Side-chain replacements in a minibinder against a CopG-like ribbon-helix-helix protein

The target was a CopG-like ribbon-helix-helix domain-containing protein from Actinomycetota, possibly a single domain of it, with this sequence: MDENELRKHVLGNKKTDRIIFAATPEMKSAIEKVAEEKCVSVSALLTSLALDELIANKELFEESGD

The starting design was a helical minibinder of 87 residues: SREELLALESVIEFGIRLVSEAARRGESHEAPIARVIAILDSMARQGSRRADAIKKNIYIIQFSSPDPEEARREAEGILGRIRKLLQ

Computed backbone of the complex, before any changes:
Amino acid sequence: MDENELRKHVLGNKKTDRIIFAATPEMKSAIEKVAEEKCVSVSALLTSLALDELIANKELFEESGD
Amino acid sequence: SREELLALESVIEFGIRLVSEAARRGESHEAPIARVIAILDSMARQGSRRADAIKKNIYIIQFSSPDPEEARREAEGILGRIRKLLQ
């Protein structure tokens, strides 16, 4: 599965689930500052980081090695 | 840097214009988005962390926003954030 196929697979349907993690106020503030500096929303920043990790491990999502 | 932000502003404005033109012709925003991604990828390869982040945001838009109007609104959000830093 190439990177774009993986992106389509995980992004292409409606967003019906949530992933929640606890963060210190310092972590939240730092994430907000980084997102602002990069001209993206916090949601977009975190989604992009998660996607980078999924792509780095794309072999976990291959069924037949095509 | 201010030079980087001005370049990014131009790229996103270009992308919004292309998406709007494609929508007017009844065409998808896929080709316009691919063009913007290529430009941002080039900037990211030259060391721009900001271009890299924006490129990845546009990938999210590409795969999760099938409606050209929604894609345009998301791109306008990026543009607004760039302009805020240019103030």

The site on the target spanned a helical stretch carrying Asn4, Arg7, Lys8 and Leu11, a helix ending in Glu37 and Lys38, a loop made of Cys39, Val40 and Ser41, and a following helix presenting Ala44, Thr47, Ser48 and Asp52. The binder faced it mainly with helices 3 and 4.

Every binding verdict here, like every structure, came from computation rather than measurement. Each trial was made from, and compared with, the best design so far, called the reference.

Trial 1 was K56M+F63Y, both on binder helix 3. Lys56 had rested against the target's Ser48 and formed a salt bridge with its Asp52, while Phe63 had nestled among the target's Asn4, Arg7, Lys8 and Leu11. With these replacements in place, the binder was predicted to hold the target more loosely, and they were dropped. Met56 kept Ser48 but lost the salt bridge, and Tyr63 reached only Lys8 and Leu11. Either the missing charge or the added ring hydroxyl could have been responsible.

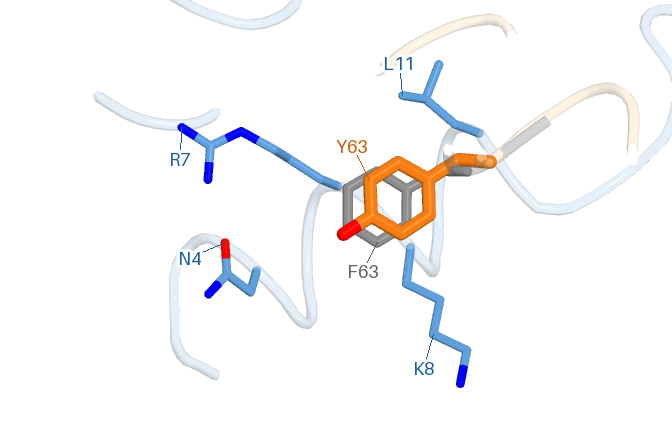
F63Y is shown with the old side chain in gray, the new one in orange, and the target's Asn4, Arg7, Lys8 and Leu11 in blue. These views use one predicted model apiece and draw its polar contacts as dashes; a bond that most other predictions lack is treated as absent in the text.

Trial 2 was A53L+K56R+L85Y. Ala53 had touched the target's Lys38, Lys56 its Ser48 and Asp52, and Leu85, on binder helix 4, its Glu37. The predicted outcome against the reference was a large loss. The binder could no longer be placed reliably on the target. All three side chains had grown, so crowding was a plausible cause, though none could be singled out.

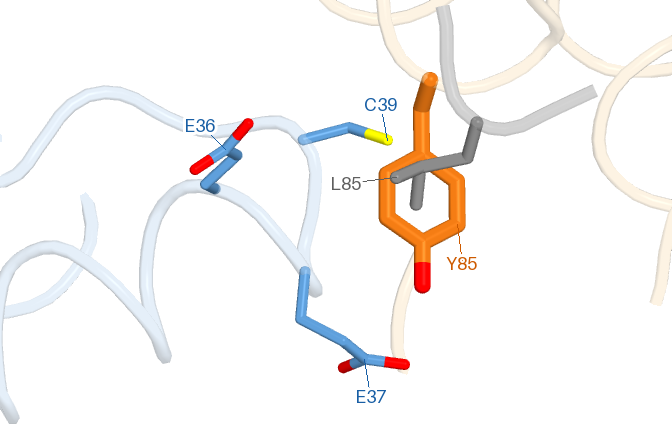
L85Y is shown beside the target's Glu36, Glu37 and Cys39.

Trial 3 was N57L, at a helix 3 asparagine that had lain against the target's Val40 and Ala44. By the prediction, it likely made a looser binder than the reference. Leu57 kept both neighbors, but the binder's Ile54 lost the target's Cys39, and its Ile60 picked up the target's Ser48. Trading a flat, polar amide for a branched hydrocarbon may have shifted how the helix sat.

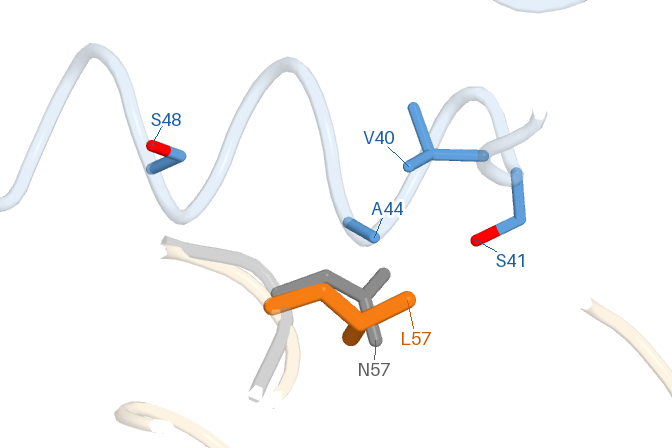
N57L is shown with the target's Val40, Ser41, Ala44 and Ser48.

Trial 4 was L5A+R50T+I78V. Leu5 on helix 1 and Ile78 on helix 4 had only grazed the target's Cys39. Arg50 on helix 3 had lain along the target's Glu37, Lys38 and Cys39, holding Glu37 by both a salt bridge and a hydrogen bond to its backbone. The combination greatly weakened predicted affinity, and no dependable bound arrangement emerged. Short, uncharged threonine probably could not reproduce the arginine's grip, although trimming the two hydrophobic residues may also have mattered.

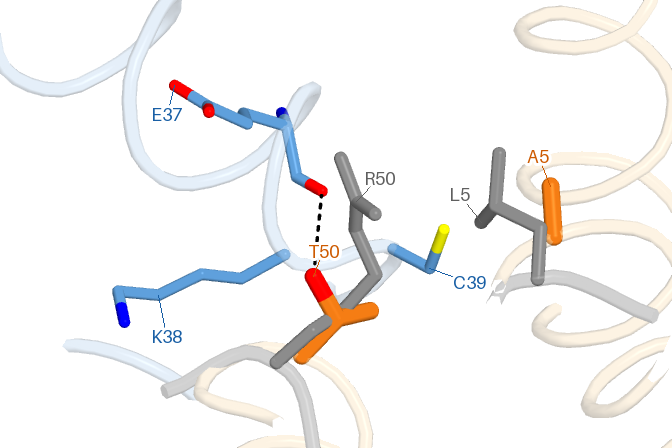
R50T and L5A are shown with the target's Glu37, Lys38 and Cys39.

Trial 5 was E3R+S64G. Glu3 on helix 1 had made no lasting contact with the target, and Ser64 on helix 3 had just brushed the target's Leu11. Predicted affinity stood above that of the reference, and this variant took its place. Arg3 stayed clear of the target and Gly64 still only brushed Leu11, so the contacts at these positions did not explain the gain.

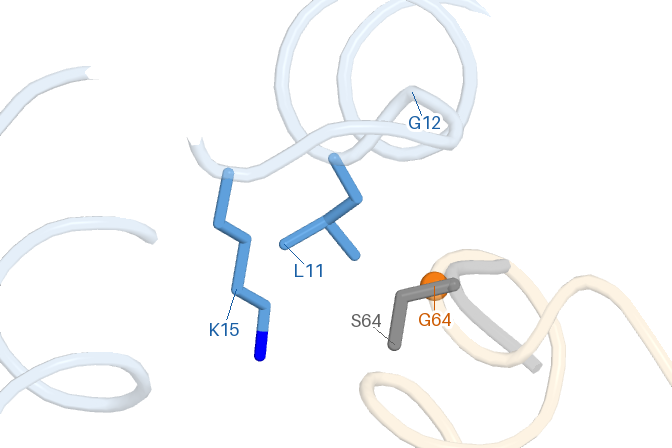
S64G is shown near the target's Leu11, Gly12 and Lys15.

Trial 6 was R50N+Y59E+G64F, all on helix 3. In the new reference, Arg50 had gripped the target's Glu37 and touched its Lys38, Tyr59 had leaned on its Arg7, and Gly64 had skimmed its Leu11. Once these replacements were made, the binder was predicted to bind far more loosely. Its position became too uncertain to read contacts from. Losing the salt bridge at 50, removing the ring at 59 and adding bulk at 64 were all possible causes.

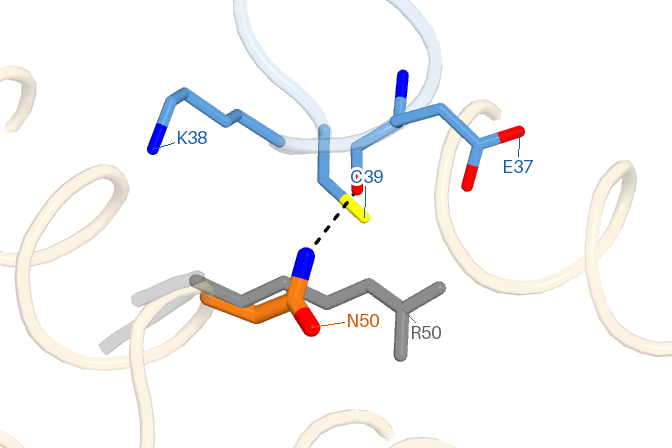
R50N is shown with the target's Glu37, Lys38 and Cys39.

Trial 7 was R81Y, at a helix 4 arginine that had stretched across the target's Cys39, Val40 and Ser41. The computed result, relative to the reference, was a loss. Tyr81 covered the same residues, and the binder's Glu30 gained a salt bridge with the target's Lys8, so the contacts left the loss unexplained. A flexible, charged side chain may suit this loop better than a rigid ring.

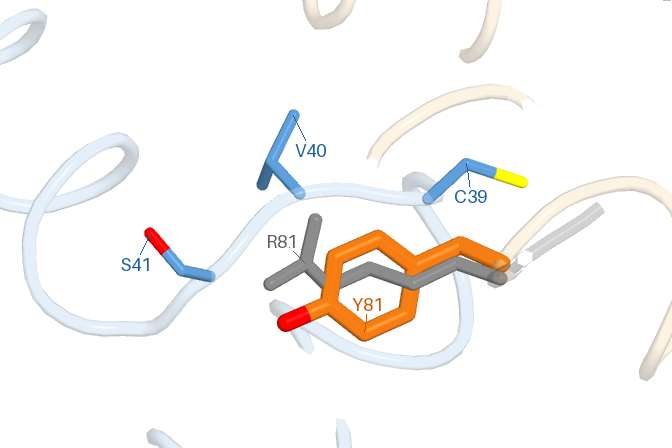
R81Y is shown against the target's Cys39, Val40 and Ser41.

Trial 8 was R50N+L85P. Both original residues had met the target's Glu37, and Arg50 had also touched its Lys38. The pair was expected to make a looser binder than the reference. Asn50 kept the backbone hydrogen bond but lost the salt bridge and the packing, and Pro85 made no lasting contact. The binder's Ile54 and Ile82 both came away from the target's Cys39, although its Glu30 again paired with the target's Lys8. The lost charge, or proline's tendency to disrupt helices, may have loosened this end of the interface.

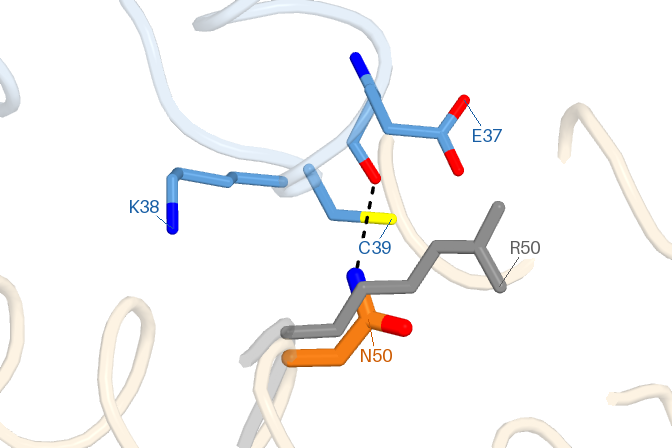
R50N is shown beside the target's Glu37, Lys38 and Cys39.

Trial 9 was I54V+F63V+I78A. Ile54 had pressed on the target's Cys39, Ile78 had grazed it, and Phe63 had covered the target's patch from Asn4 to Leu11. These replacements sharply weakened modelled affinity and left no trustworthy placement. Each removed hydrophobic bulk, which probably left gaps at the interface or within the binder.

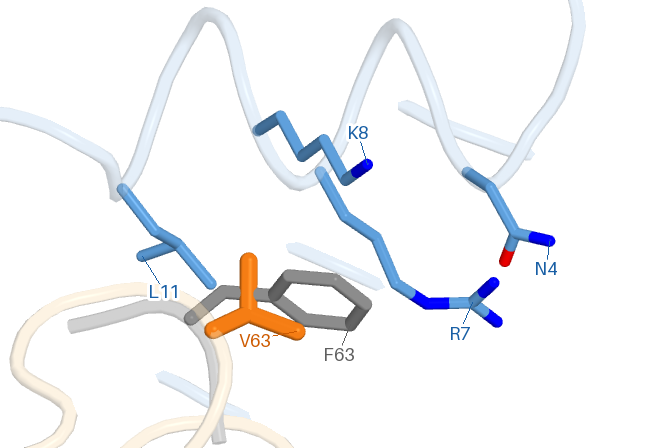
F63V is shown with the target's Asn4, Arg7, Lys8 and Leu11.

Trial 10 was F63Y+I82W. Phe63 had occupied that same patch, and Ile82 on helix 4 had sat against the target's Cys39. Predicted affinity stood far below that of the reference, and the bound arrangement was uncertain. Tryptophan may have been too large beside the loop, but F63Y had also featured in the loss of trial 1 and could have contributed.

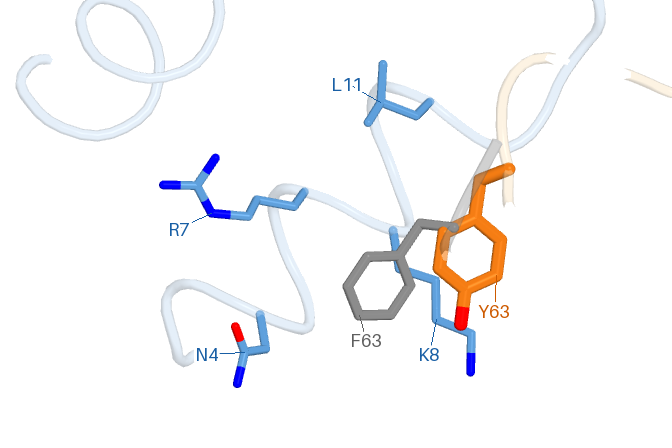
F63Y is shown among the target's Asn4, Arg7, Lys8 and Leu11.

Trial 11 was R50H+I54Y+L85H. Arg50 had engaged the target's Glu37 and Lys38, Ile54 its Cys39, and Leu85 its Glu37. Carrying all three, the binder was predicted to hold the target much more loosely. No reliable complex resulted. Histidine is shorter than arginine and mostly neutral, so it probably made a poor partner for Glu37, and the new rings may have crowded this small region.

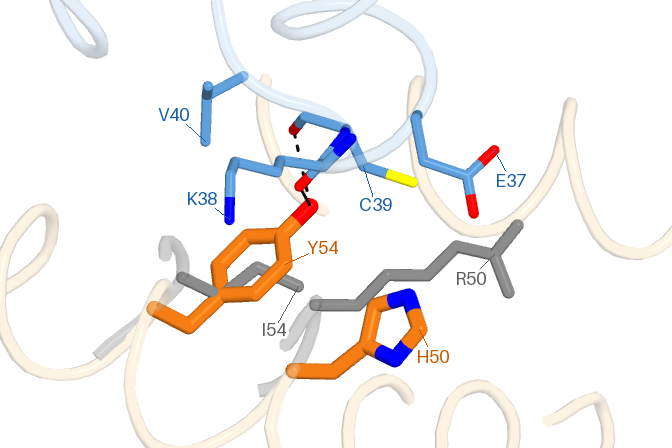
I54Y and R50H are shown with the target's Glu37, Lys38, Cys39 and Val40.

Trial 12 was E69L, at a helix 4 glutamate with no persistent target contact. Set against the reference, the predicted outcome was a gain, and the replacement was kept alongside E3R+S64G. Leu69 did not engage the target either. The binder's Glu30 bridged to the target's Lys8, while its Leu85 lost the target's Glu37. That bridge had also appeared in losing variants, so it was a doubtful explanation, and leucine may instead have steadied the binder's own helix.

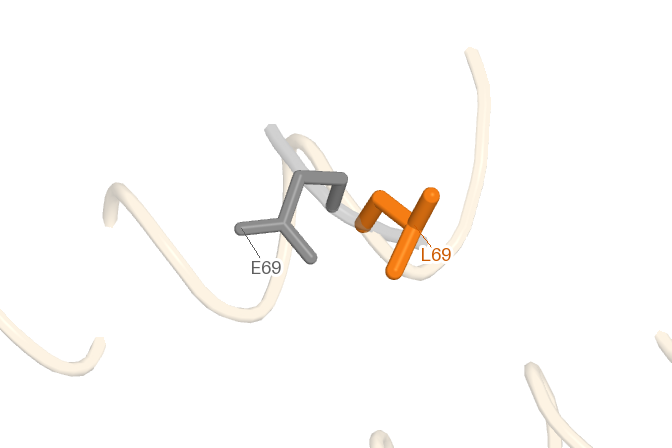
E69L is shown with no target residue close enough to be drawn.

Trial 13 was I33L+I58A+P66E, on helix 2, helix 3 and the following loop, respectively. None of these residues had touched the target consistently. According to the prediction, the set likely made a tighter binder, and the variant became the reference. The new side chains also stayed off the interface, so contacts offered no explanation. A change in the binder's internal packing or loop shape was possible, but no single replacement could be credited.

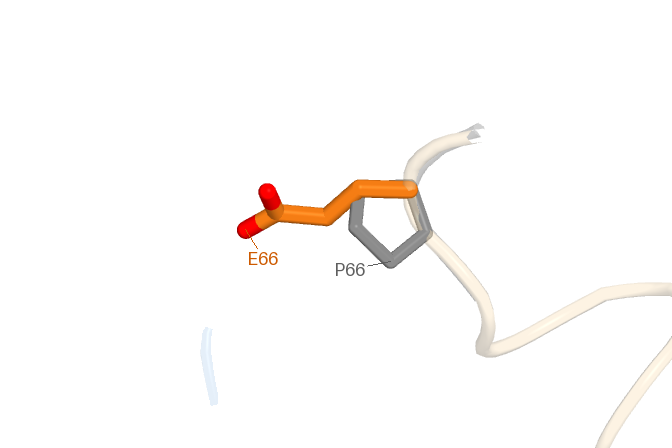
P66E is shown with no target residue within drawing distance.

Trial 14 was K56S+N57H. Lys56 had met the target's Ser48 and Asp52, and Asn57 its Val40 and Ala44. The pair greatly weakened computed affinity. Ser56 lost the salt bridge and scarcely reached Ser48, while His57 kept both neighbors. As in trial 1, removing the lysine accompanied a loss, which suggested that the charge pair mattered, although neither trial isolated it.

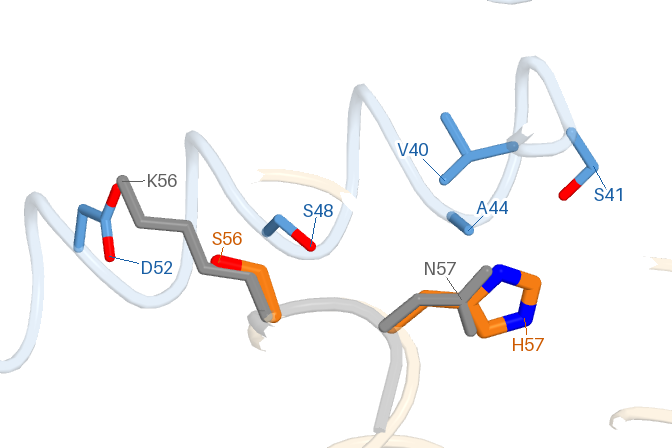
N57H and K56S are shown with the target's Val40, Ser41, Ala44, Ser48 and Asp52.

Trial 15 was I60L+G64V. Ile60 on helix 3 had rested on the target's Ala44 and Thr47, and Gly64 had skimmed its Leu11. Expected affinity fell far below that of the reference. Leu60 kept both partners and added Leu11, against which Val64 also settled, but the binder's Asn57 lost the target's Ala44. Extra bulk near Leu11 may have levered the helix out of position, so that the new contacts came at the cost of overall fit.

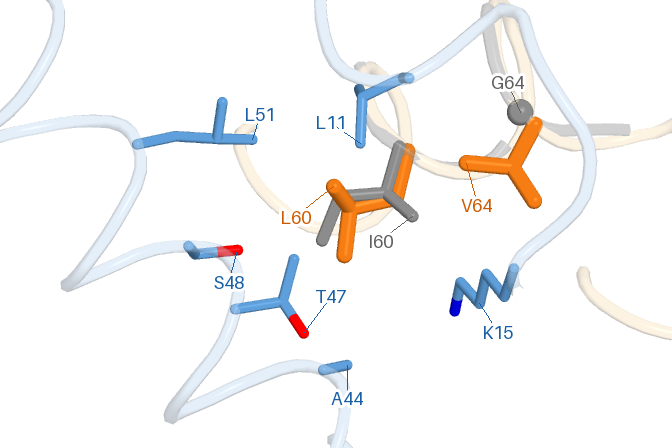
I60L and G64V are shown with target residues including Leu11, Ala44 and Thr47.

Trial 16 was L5E+I78V, at two residues that had only lightly touched the target's Cys39. With both replaced, the binder was predicted to bind far more loosely. It could not be positioned with confidence. Such faint contacts hardly accounted for so large an effect, so these residues may have supported the binder's own core, where a new charge or a cavity would be costly.

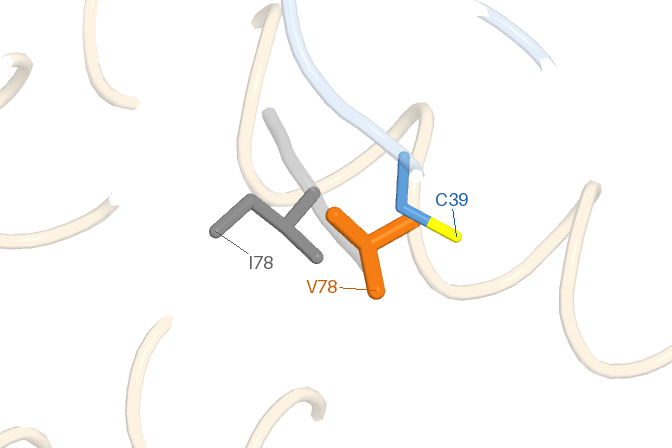
I78V is shown near the target's Cys39.

Trial 17 was I60V, which removed one carbon from the side chain lying on the target's Ala44 and Thr47. The modelled outcome, compared with the reference, was a loss. Val60 retained Thr47 but no longer reached Ala44, which suggested that isoleucine's extra length filled the space above that small target residue.

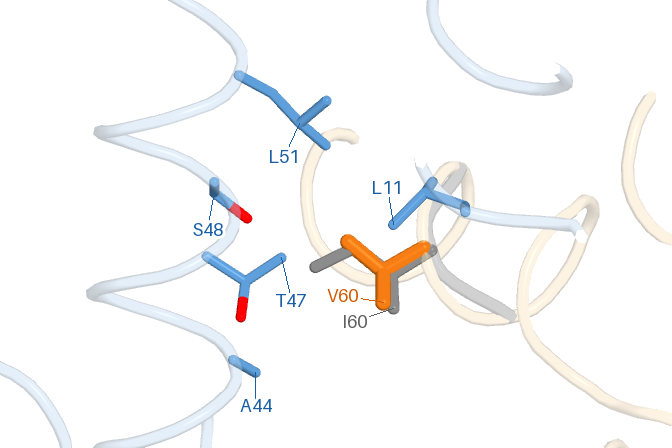
I60V is shown with the target's Leu11, Ala44, Thr47, Ser48 and Leu51.

The best design overall came from trial 13. It carried E3R+I33L+I58A+S64G+P66E+E69L and was predicted to bind far more tightly than the start, with a confidently modelled interface. Its sequence was: SRRELLALESVIEFGIRLVSEAARRGESHEAPLARVIAILDSMARQGSRRADAIKKNAYIIQFGSEDPLEARREAEGILGRIRKLLQ

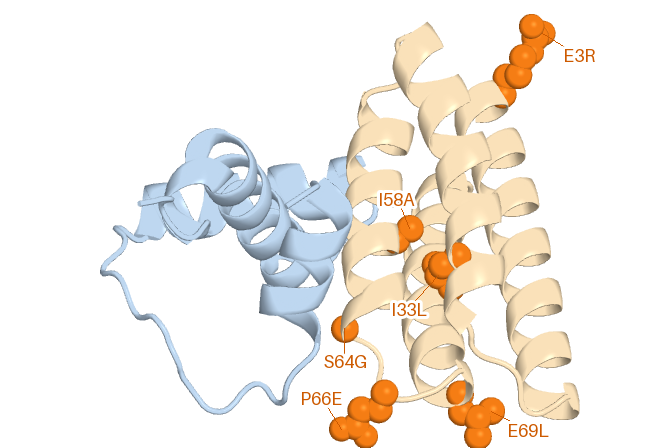
The whole final complex is shown with the target in pale blue, the binder in pale orange, and side chains that differ from the start as orange spheres.

The predictions favored a binder whose helix 3 offered long, positive side chains to the target's acids, with Arg50 meeting Glu37 and Lys56 meeting Asp52. On the same helix, they favored Asn57 over leucine against the target's Val40 and Ala44, and Ile60 over valine against its Ala44 and Thr47. The best design also kept the aromatic Phe63 on the target's patch from Asn4 to Leu11, Tyr59 on its Arg7, and the small Ala53 beside its Lys38. Around the target's Cys39, it kept the aliphatic Ile54, Ile82 and Leu85, with Arg81 preferred to tyrosine across the loop. Among these binder positions, the evidence was cleanest at 57, 60 and 81, which were tested singly.

The predictions disfavored combinations that removed the salt bridges, put large rings around the target's Cys39, altered the binder's Phe63, added bulk at its position 64, or replaced its Leu5 and Ile78 with smaller or charged residues. Every predicted gain came from keeping the main contact residues and changing positions at the edge of the interface or away from it.